Mutations in a nanobody designed against transcription factor Pcc1

The target is transcription factor Pcc1, or possibly one domain of it: MKLSLDIPVAEIRNLNQIIDLEMKDVVGRSRMDISNDEENYHINIESPDMASFKAAVSSITRWLIIIKRIEEVN

The starting nanobody, numbered sequentially along its chain, is: QVQLVESGGGLVQAGGSLRLSCAASGFTISDYSSAWYRQAPGKEREWVAAIDLASGSIRYADSVKGRFTISRDNAKNTVYLQMNSLKPEDTAVYYCNVILEFPTGFEIRYWGQGTQVTVSA

Predicted structure:
């Protein structure tokens, strides 16, 4: 199972710190692949089963809410 | 901003050598396992070499063993791939990555944009 998303680099200052903290407790053997160009971070998640997929997607959804709230403060 | 930048690619004749560099910014490379991958046109990305953080061991794909050497310079925050005795079949875009493995089995990989290596007959 796969999830792909692009997030503008201008919206995130400390991507690895946020991702490393938010994903450290995700249950399951999912893999997250992160790259970037000058405009966007490219994030891809591959999961071996539905349970691992649900855990990873739930965590990234919470992370996206945090990003949105930071944007609104500015 | 987290970034990995590969460099050192180019055109070289068969039998030649190149040294690839993978410079990290925005994080400390010694906190992660490091690896090199390559992708030839029309083929899947394949693993080449790795430095495992936990065990400290260095491993190579059979196709490059004895010809390629992976190393890391923590003071320069850079991973290297020394490529000797190059063959036309080594032609590919070379990518570096760093890997963070959690006790839960979850894995995060950060990738560079790649550097082209072309080996002419």
């Amino acid at each position: 199972m796969k999830l792909s998303l692009d997030i503008p680099v201008a919206e995130i200052r400390n991507l690895n710190q946020i991702i490393d903290l938010e994903m450290k407790d995700v249950v399951g053997r999912s893999r997250m692949d992160i790259s970037n160009d000058e405009e966007n971070y490219h994030i891809n998640i591959e999961s071996p089963d539905m349970a691992s997929f649900k855990a990873a997607v739930s965590s990234i959804t919470r992370w996206l809410i945090i990003i949105k709230r930071i944007e609104e403060v500015n | 901003q987290v970034q990995l930048v590969e460099s050192g690619g180019g055109l070289v004749q068969a039998g030649g050598s190149l040294r690839l560099s993978c410079a990290a910014s925005g994080f400390t490379i010694s906190d992660y396992s490091s690896a090199w991958y390559r992708q030839a046109p029309g083929k899947e990305r394949e693993w080449v070499a790795a430095i495992d953080l936990a065990s400290g061991s260095i491993r190579y794909a059979d196709s490059v063993k004895g010809r390629f050497t992976i190393s890391r310079d923590n003071a320069k925050n850079t991973v290297y791939l020394q490529m000797n005795s190059l063959k036309p079949e080594d032609t590919a875009v070379y990518y570096c990555n760093v890997i963070l493995e959690f006790p839960t089995g979850f894995e995060i990989r950060y990738w560079g944009q790649g550097t082209q290596v072309t080996v002419s007959a």

Every structure and effect described here is a computed prediction rather than a measurement.

Trial 1 introduces Y32H in CDR1 and G105S in CDR3, and predicted binding is greatly weakened relative to the running best, here the starting design. Binder Y32 hydrogen-bonds to target D20, while binder G105 only grazes the target loop at G28, R29 and S30. The variant cannot be placed reliably. Histidine may be too short to reach the aspartate, or serine may restrict a bend that glycine allows, but the two effects cannot be separated.

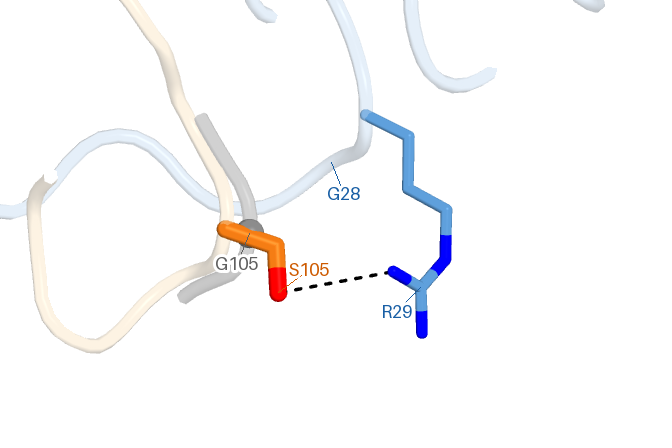
Binder G105S near target G28 and R29, with the old side chain in gray, the new one in orange and target residues in blue. In every panel, a dashed line is a polar contact in that particular model; the text counts only contacts that most of the models share.

In trial 2, the CDR3 mutation Y110D is predicted to bind far worse than the running best. Binder Y110 rests against target I34 and hydrogen-bonds to target D20, whereas the variant has no dependable bound structure. Aspartate removes the ring and would bring a negative charge toward an acidic partner, both plausible penalties.

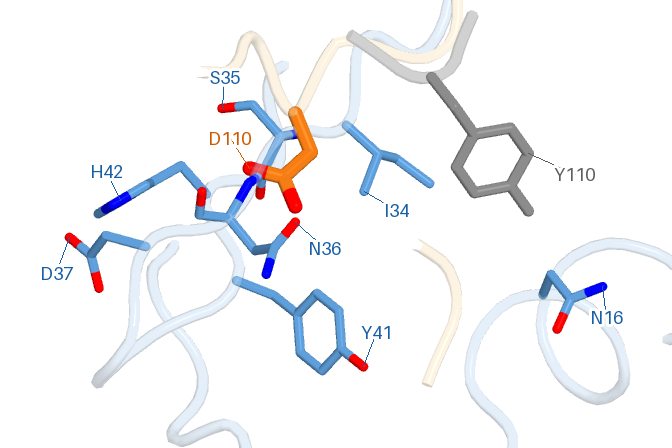
Binder Y110D, overlaid on the earlier design's pose, with target N16, I34, S35, N36, D37, Y41 and H42.

Should the CDR3 mutations F102M and T104L of trial 3 be adopted, the target is expected to be held much more weakly. Binder F102 lies across target D20, M23 and K24, and binder T104 meets target D25 and V26, with a hydrogen bond to the V26 backbone. The variant's position is uncertain. Losing either the flat ring or the threonine hydroxyl could be responsible.

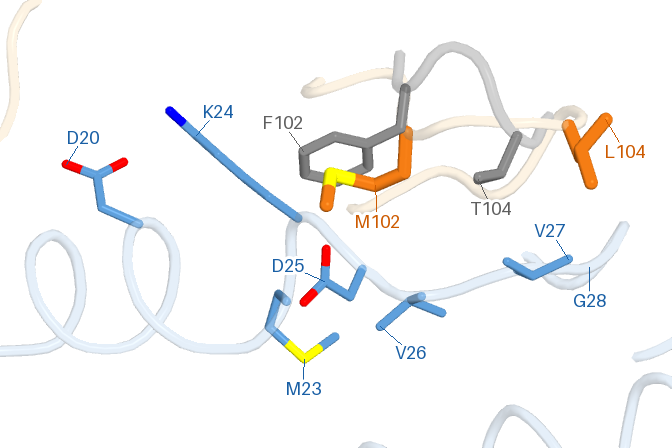
Binder T104L and F102M with target D20 and the stretch from M23 to G28.

Trial 4 makes F106W in CDR3, and predicted binding is weakened relative to the running best. Binder F106 nestles among target M23, V26, S30 and M32 and forms a backbone hydrogen bond with target G28. Tryptophan keeps those four neighbors and also reaches target R31 and A56, but the G28 bond disappears, as does the packing of binder T104 against target D25 and V26. The larger ring seems to fit only by displacing the loop.

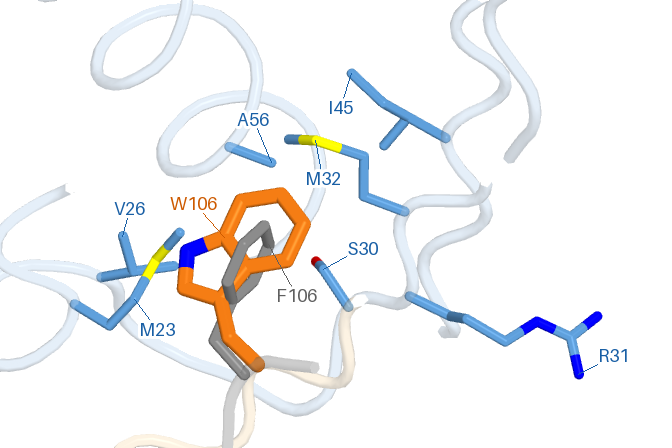
Binder F106W among target M23, V26, S30, R31, M32, I45 and A56.

Versus the running best, the CDR3 pair F106R and I108V in trial 5 is predicted to bind far worse. Binder F106 and I108 both contact target M23 and M32, and with both replaced no convincing complex emerges. A charged arginine is probably a poor match for this largely nonpolar patch, although the trial does not isolate it.

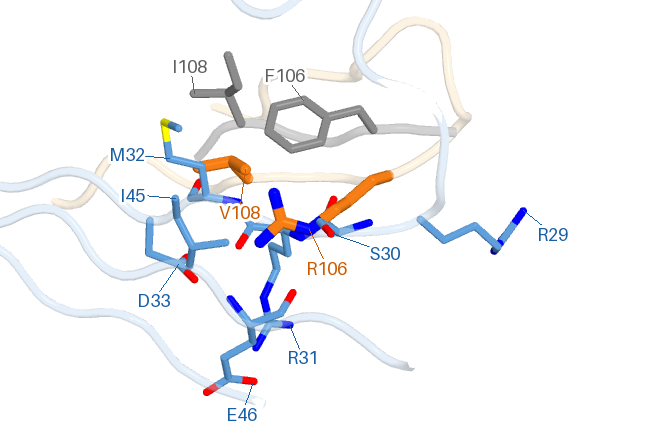
Binder F106R and I108V, overlaid on the earlier design's pose, with target R29 to D33, I45 and E46.

Should the CDR3 mutation R109N of trial 6 be adopted, the target is expected to be held more tightly. Binder R109 pairs through its backbone with M32 and I34 of a target strand and touches target D33, but it also sits against the like-charged target R31. Asparagine keeps the backbone bonds and the D33 contact without that apparent repulsion, which may explain the gain. Elsewhere, binder V2 now meets target Y41, binder F27 meets target N16, and binder Y32 hydrogen-bonds to N16. This variant becomes the running best.

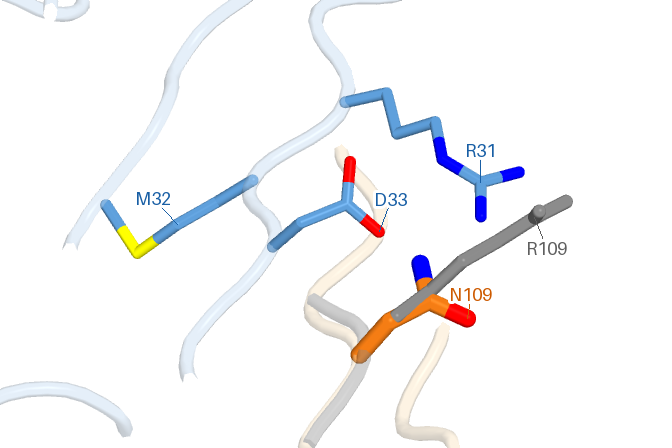
Binder R109N beside target R31, M32 and D33.

Trial 7 combines F106L and Y110F, and predicted binding is greatly weakened relative to the running best. Binder F106 occupies the patch around target M23 and M32, while binder Y110 lies against target N16 and I34 and hydrogen-bonds to target D20. The variant lacks a trustworthy placement. Both changes look conservative, yet one removes an aromatic ring and the other the hydroxyl that bonds to D20, and either could matter.

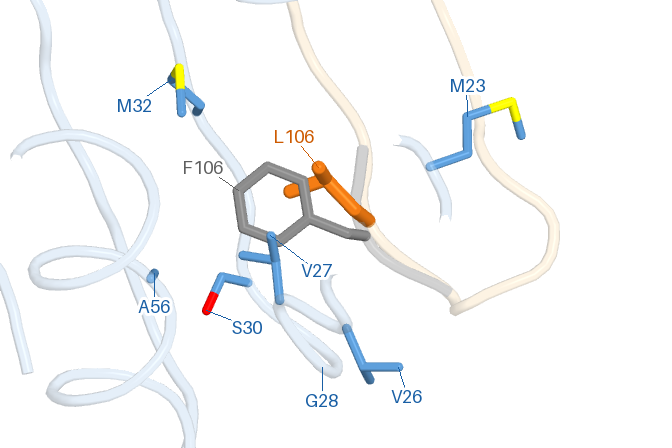
Binder F106L among target M23, V26, V27, G28, S30, M32 and A56.

In trial 8, I108V alone is predicted to bind about as well as the running best. Binder I108 touches target I19, M23 and M32, and the shorter valine retains only I19. Binder L100 and Y110 also lose their interactions with target D20. The contacts do not explain why these losses cost so little. Isoleucine stays for now.

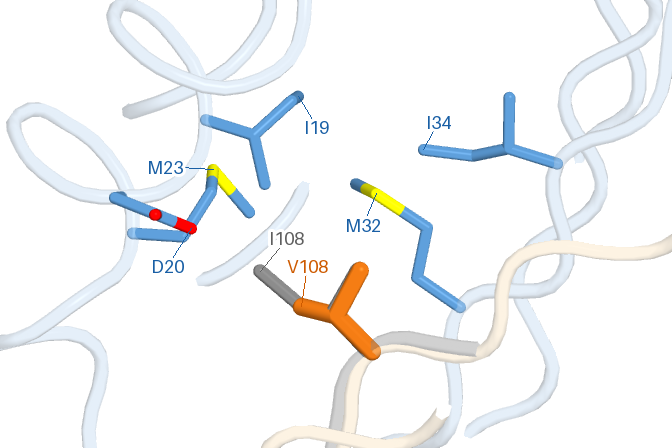
Binder I108V with target I19, D20, M23, M32 and I34.

Should Y110I be adopted in trial 9, the target is expected to be held much more weakly. Isoleucine only brushes target I34 and loses the tyrosine's contact with target N16 and hydrogen bond to target D20. Binder Y32, L100 and F102 lose their hold on D20 as well, while binder E107 gains packing against target R31. Hydrophobicity alone thus seems insufficient, and the long, hydroxyl-tipped ring may help seat its neighbors on the target helix.

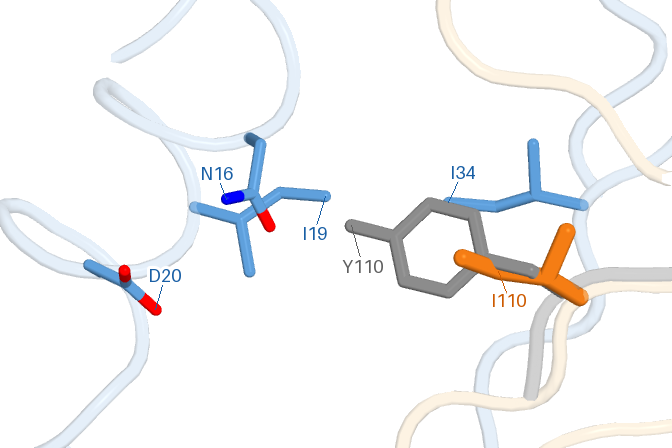
Binder Y110I with target N16, I19, D20 and I34.

Trial 10 makes E107H in CDR3, and predicted binding is greatly weakened relative to the running best. Binder E107 forms backbone hydrogen bonds with target S30 and M32 and a salt bridge with target R31. With histidine, the binding arrangement is unresolved. Since histidine could in principle make the same backbone bonds, loss of the negative charge beside R31 is the likelier cause.

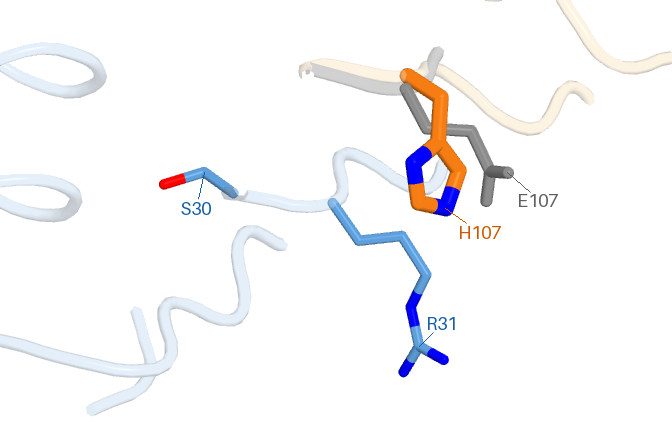
Binder E107H beside target S30 and R31.

Versus the running best, the CDR3 pair L100A and T104S in trial 11 is predicted to bind far worse. Binder L100 leans on target D20, whereas alanine makes no lasting contact. Serine gives up the threonine's interactions with target D25 and V26 and bonds to the backbone of target G28 instead. Binder F102 also leaves D20, and the design makes new contacts elsewhere, including binder Y110 with target I19. The smaller side chains probably leave the loop less well supported, though their separate shares are unknown.

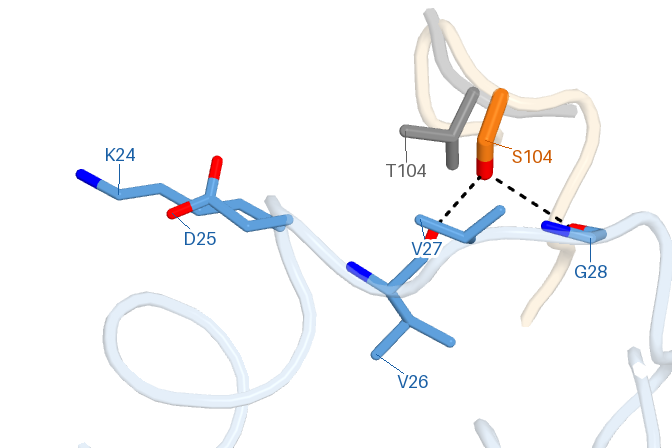
Binder T104S beside the target stretch from K24 to G28.

Should F106L and Y110S be adopted in trial 12, the target is expected to be held much more weakly. No reliable complex is obtained. Leucine may fill the patch at target M23 and M32 less well than phenylalanine, and serine is probably too short to span target N16, D20 and I34 as tyrosine does. As in trial 7, the effect of F106L itself cannot be singled out.

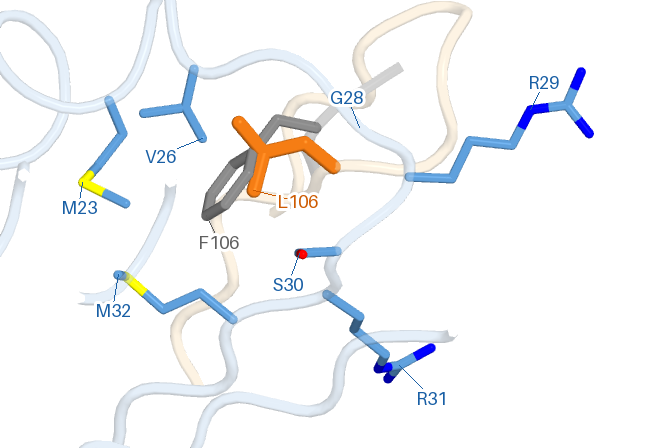
Binder F106L, overlaid on the earlier design's pose, with target M23, V26 and G28 to M32.

Trial 13 pairs F27Y in CDR1 with I108V, and predicted binding is improved relative to the running best. Binder Y27 rests on target N16 as the phenylalanine does, and binder V108 again keeps only target I19. The backbone of binder G26 gains a hydrogen bond to N16, while binder V2 loses a contact with target L15 and a backbone bond to target Y41. Because I108V alone is neutral in trial 8, the gain probably comes from F27Y or from the combination, perhaps through a better seating of CDR1 against N16. Both mutations are carried forward.

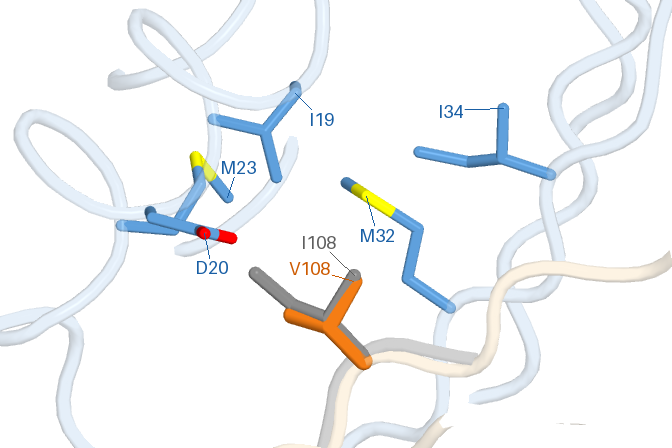
Binder I108V with target I19, D20, M23, M32 and I34.

In trial 14, the reversion N109R is predicted to bind about as well as the running best. Arginine preserves the backbone bonds to target M32 and I34 and again approaches target R31, but this time it also forms a salt bridge with target D33. Attraction may offset repulsion here, so the advantage of asparagine in trial 6 appears to depend on the surrounding design. Asparagine is retained.

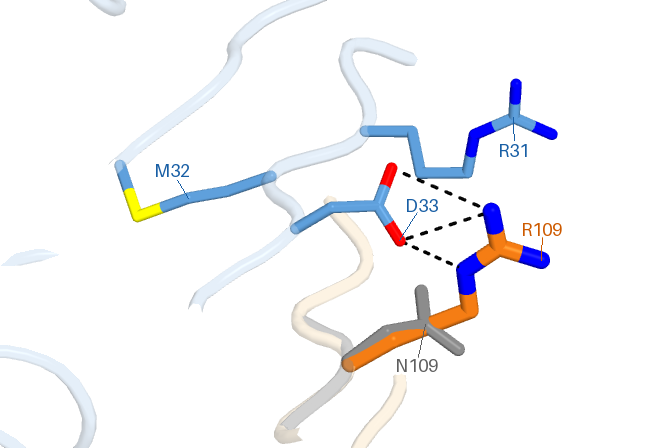
Binder N109R beside target R31, M32 and D33.

Should L100K and N109R be adopted in trial 15, the target is expected to be held about equally tightly. Binder R109 behaves as in trial 14, and binder K100 replaces the leucine's packing against target D20 with a salt bridge. However, binder Y32 and Y110 lose their hydrogen bonds to D20, and binder F102 leaves target M23, while binder V108 gains target M32 and I34. The lysine seems to displace the aspartate's existing partners rather than add to them. Neither mutation is kept.

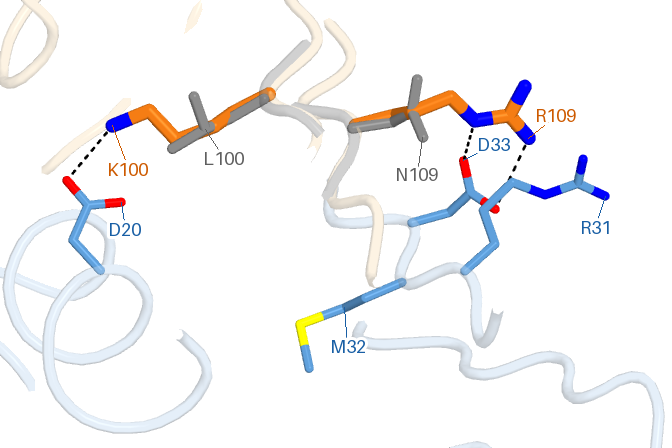
Binder N109R and L100K with target D20, R31, M32 and D33.

Trial 16 makes F106Y, and predicted binding is greatly weakened relative to the running best. The variant cannot be positioned with confidence. Its only change is a hydroxyl on the ring that sits among target M23, V26, S30 and M32, which suggests that this site offers neither room nor a partner for a polar tip.

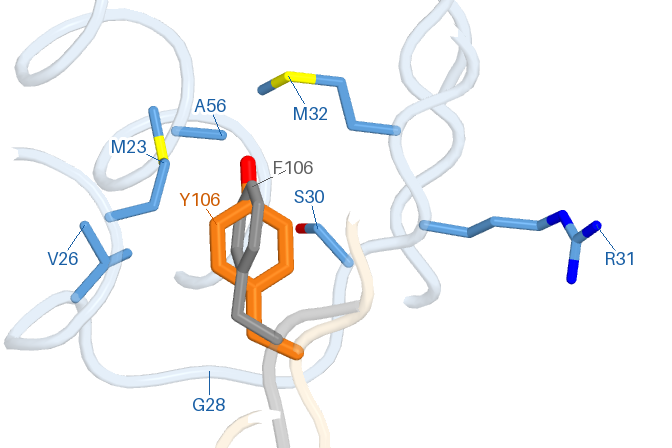
Binder F106Y among target M23, V26, G28, S30, R31, M32 and A56.

The overall best design is that of trial 13, carrying F27Y, I108V and R109N. It is predicted to bind far better than the starting design, with moderate confidence in the modelled interface. Its sequence is: QVQLVESGGGLVQAGGSLRLSCAASGYTISDYSSAWYRQAPGKEREWVAAIDLASGSIRYADSVKGRFTISRDNAKNTVYLQMNSLKPEDTAVYYCNVILEFPTGFEVNYWGQGTQVTVSA

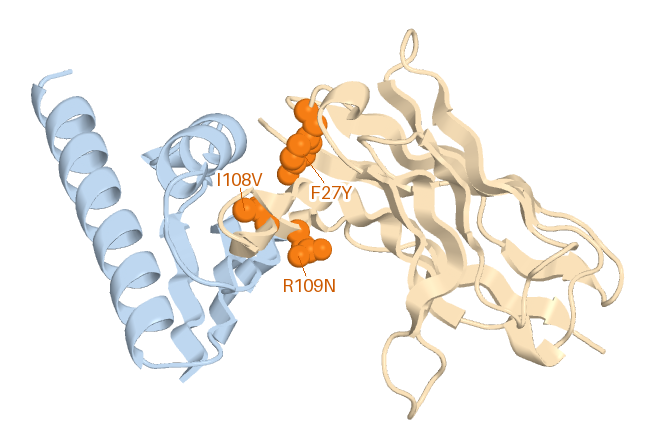
The final complex, with the target in pale blue, the binder in pale orange and the side chains that differ from the start as orange spheres.

For this target, the predictions favor a CDR3 that pairs through the backbones of binder E107, N109 and W111 with target S30, M32 and I34, while its side chains cover the neighboring helix. The clearest preferences are phenylalanine at binder position 106 for the patch around target M23 and M32, tyrosine at 110 to span target N16, D20 and I34, and glutamate at 107 opposite target R31. Binder Y32, F102, T104 and G105 are best left alone, though they are tested only in pairs, and tyrosine is favored at 27 beside target N16, at least alongside V108.

There is more latitude at binder position 108, which accepts isoleucine or valine, and at 100, where lysine can replace the leucine facing target D20, at least alongside R109. At 109, neutral asparagine is the safer choice, with arginine matching it when modelled in a salt bridge with target D33. The predictions discourage a larger or more polar residue at binder position 106, a nonaromatic one at 110, loss of the charge at 107, and shrinking 100 and 104 together.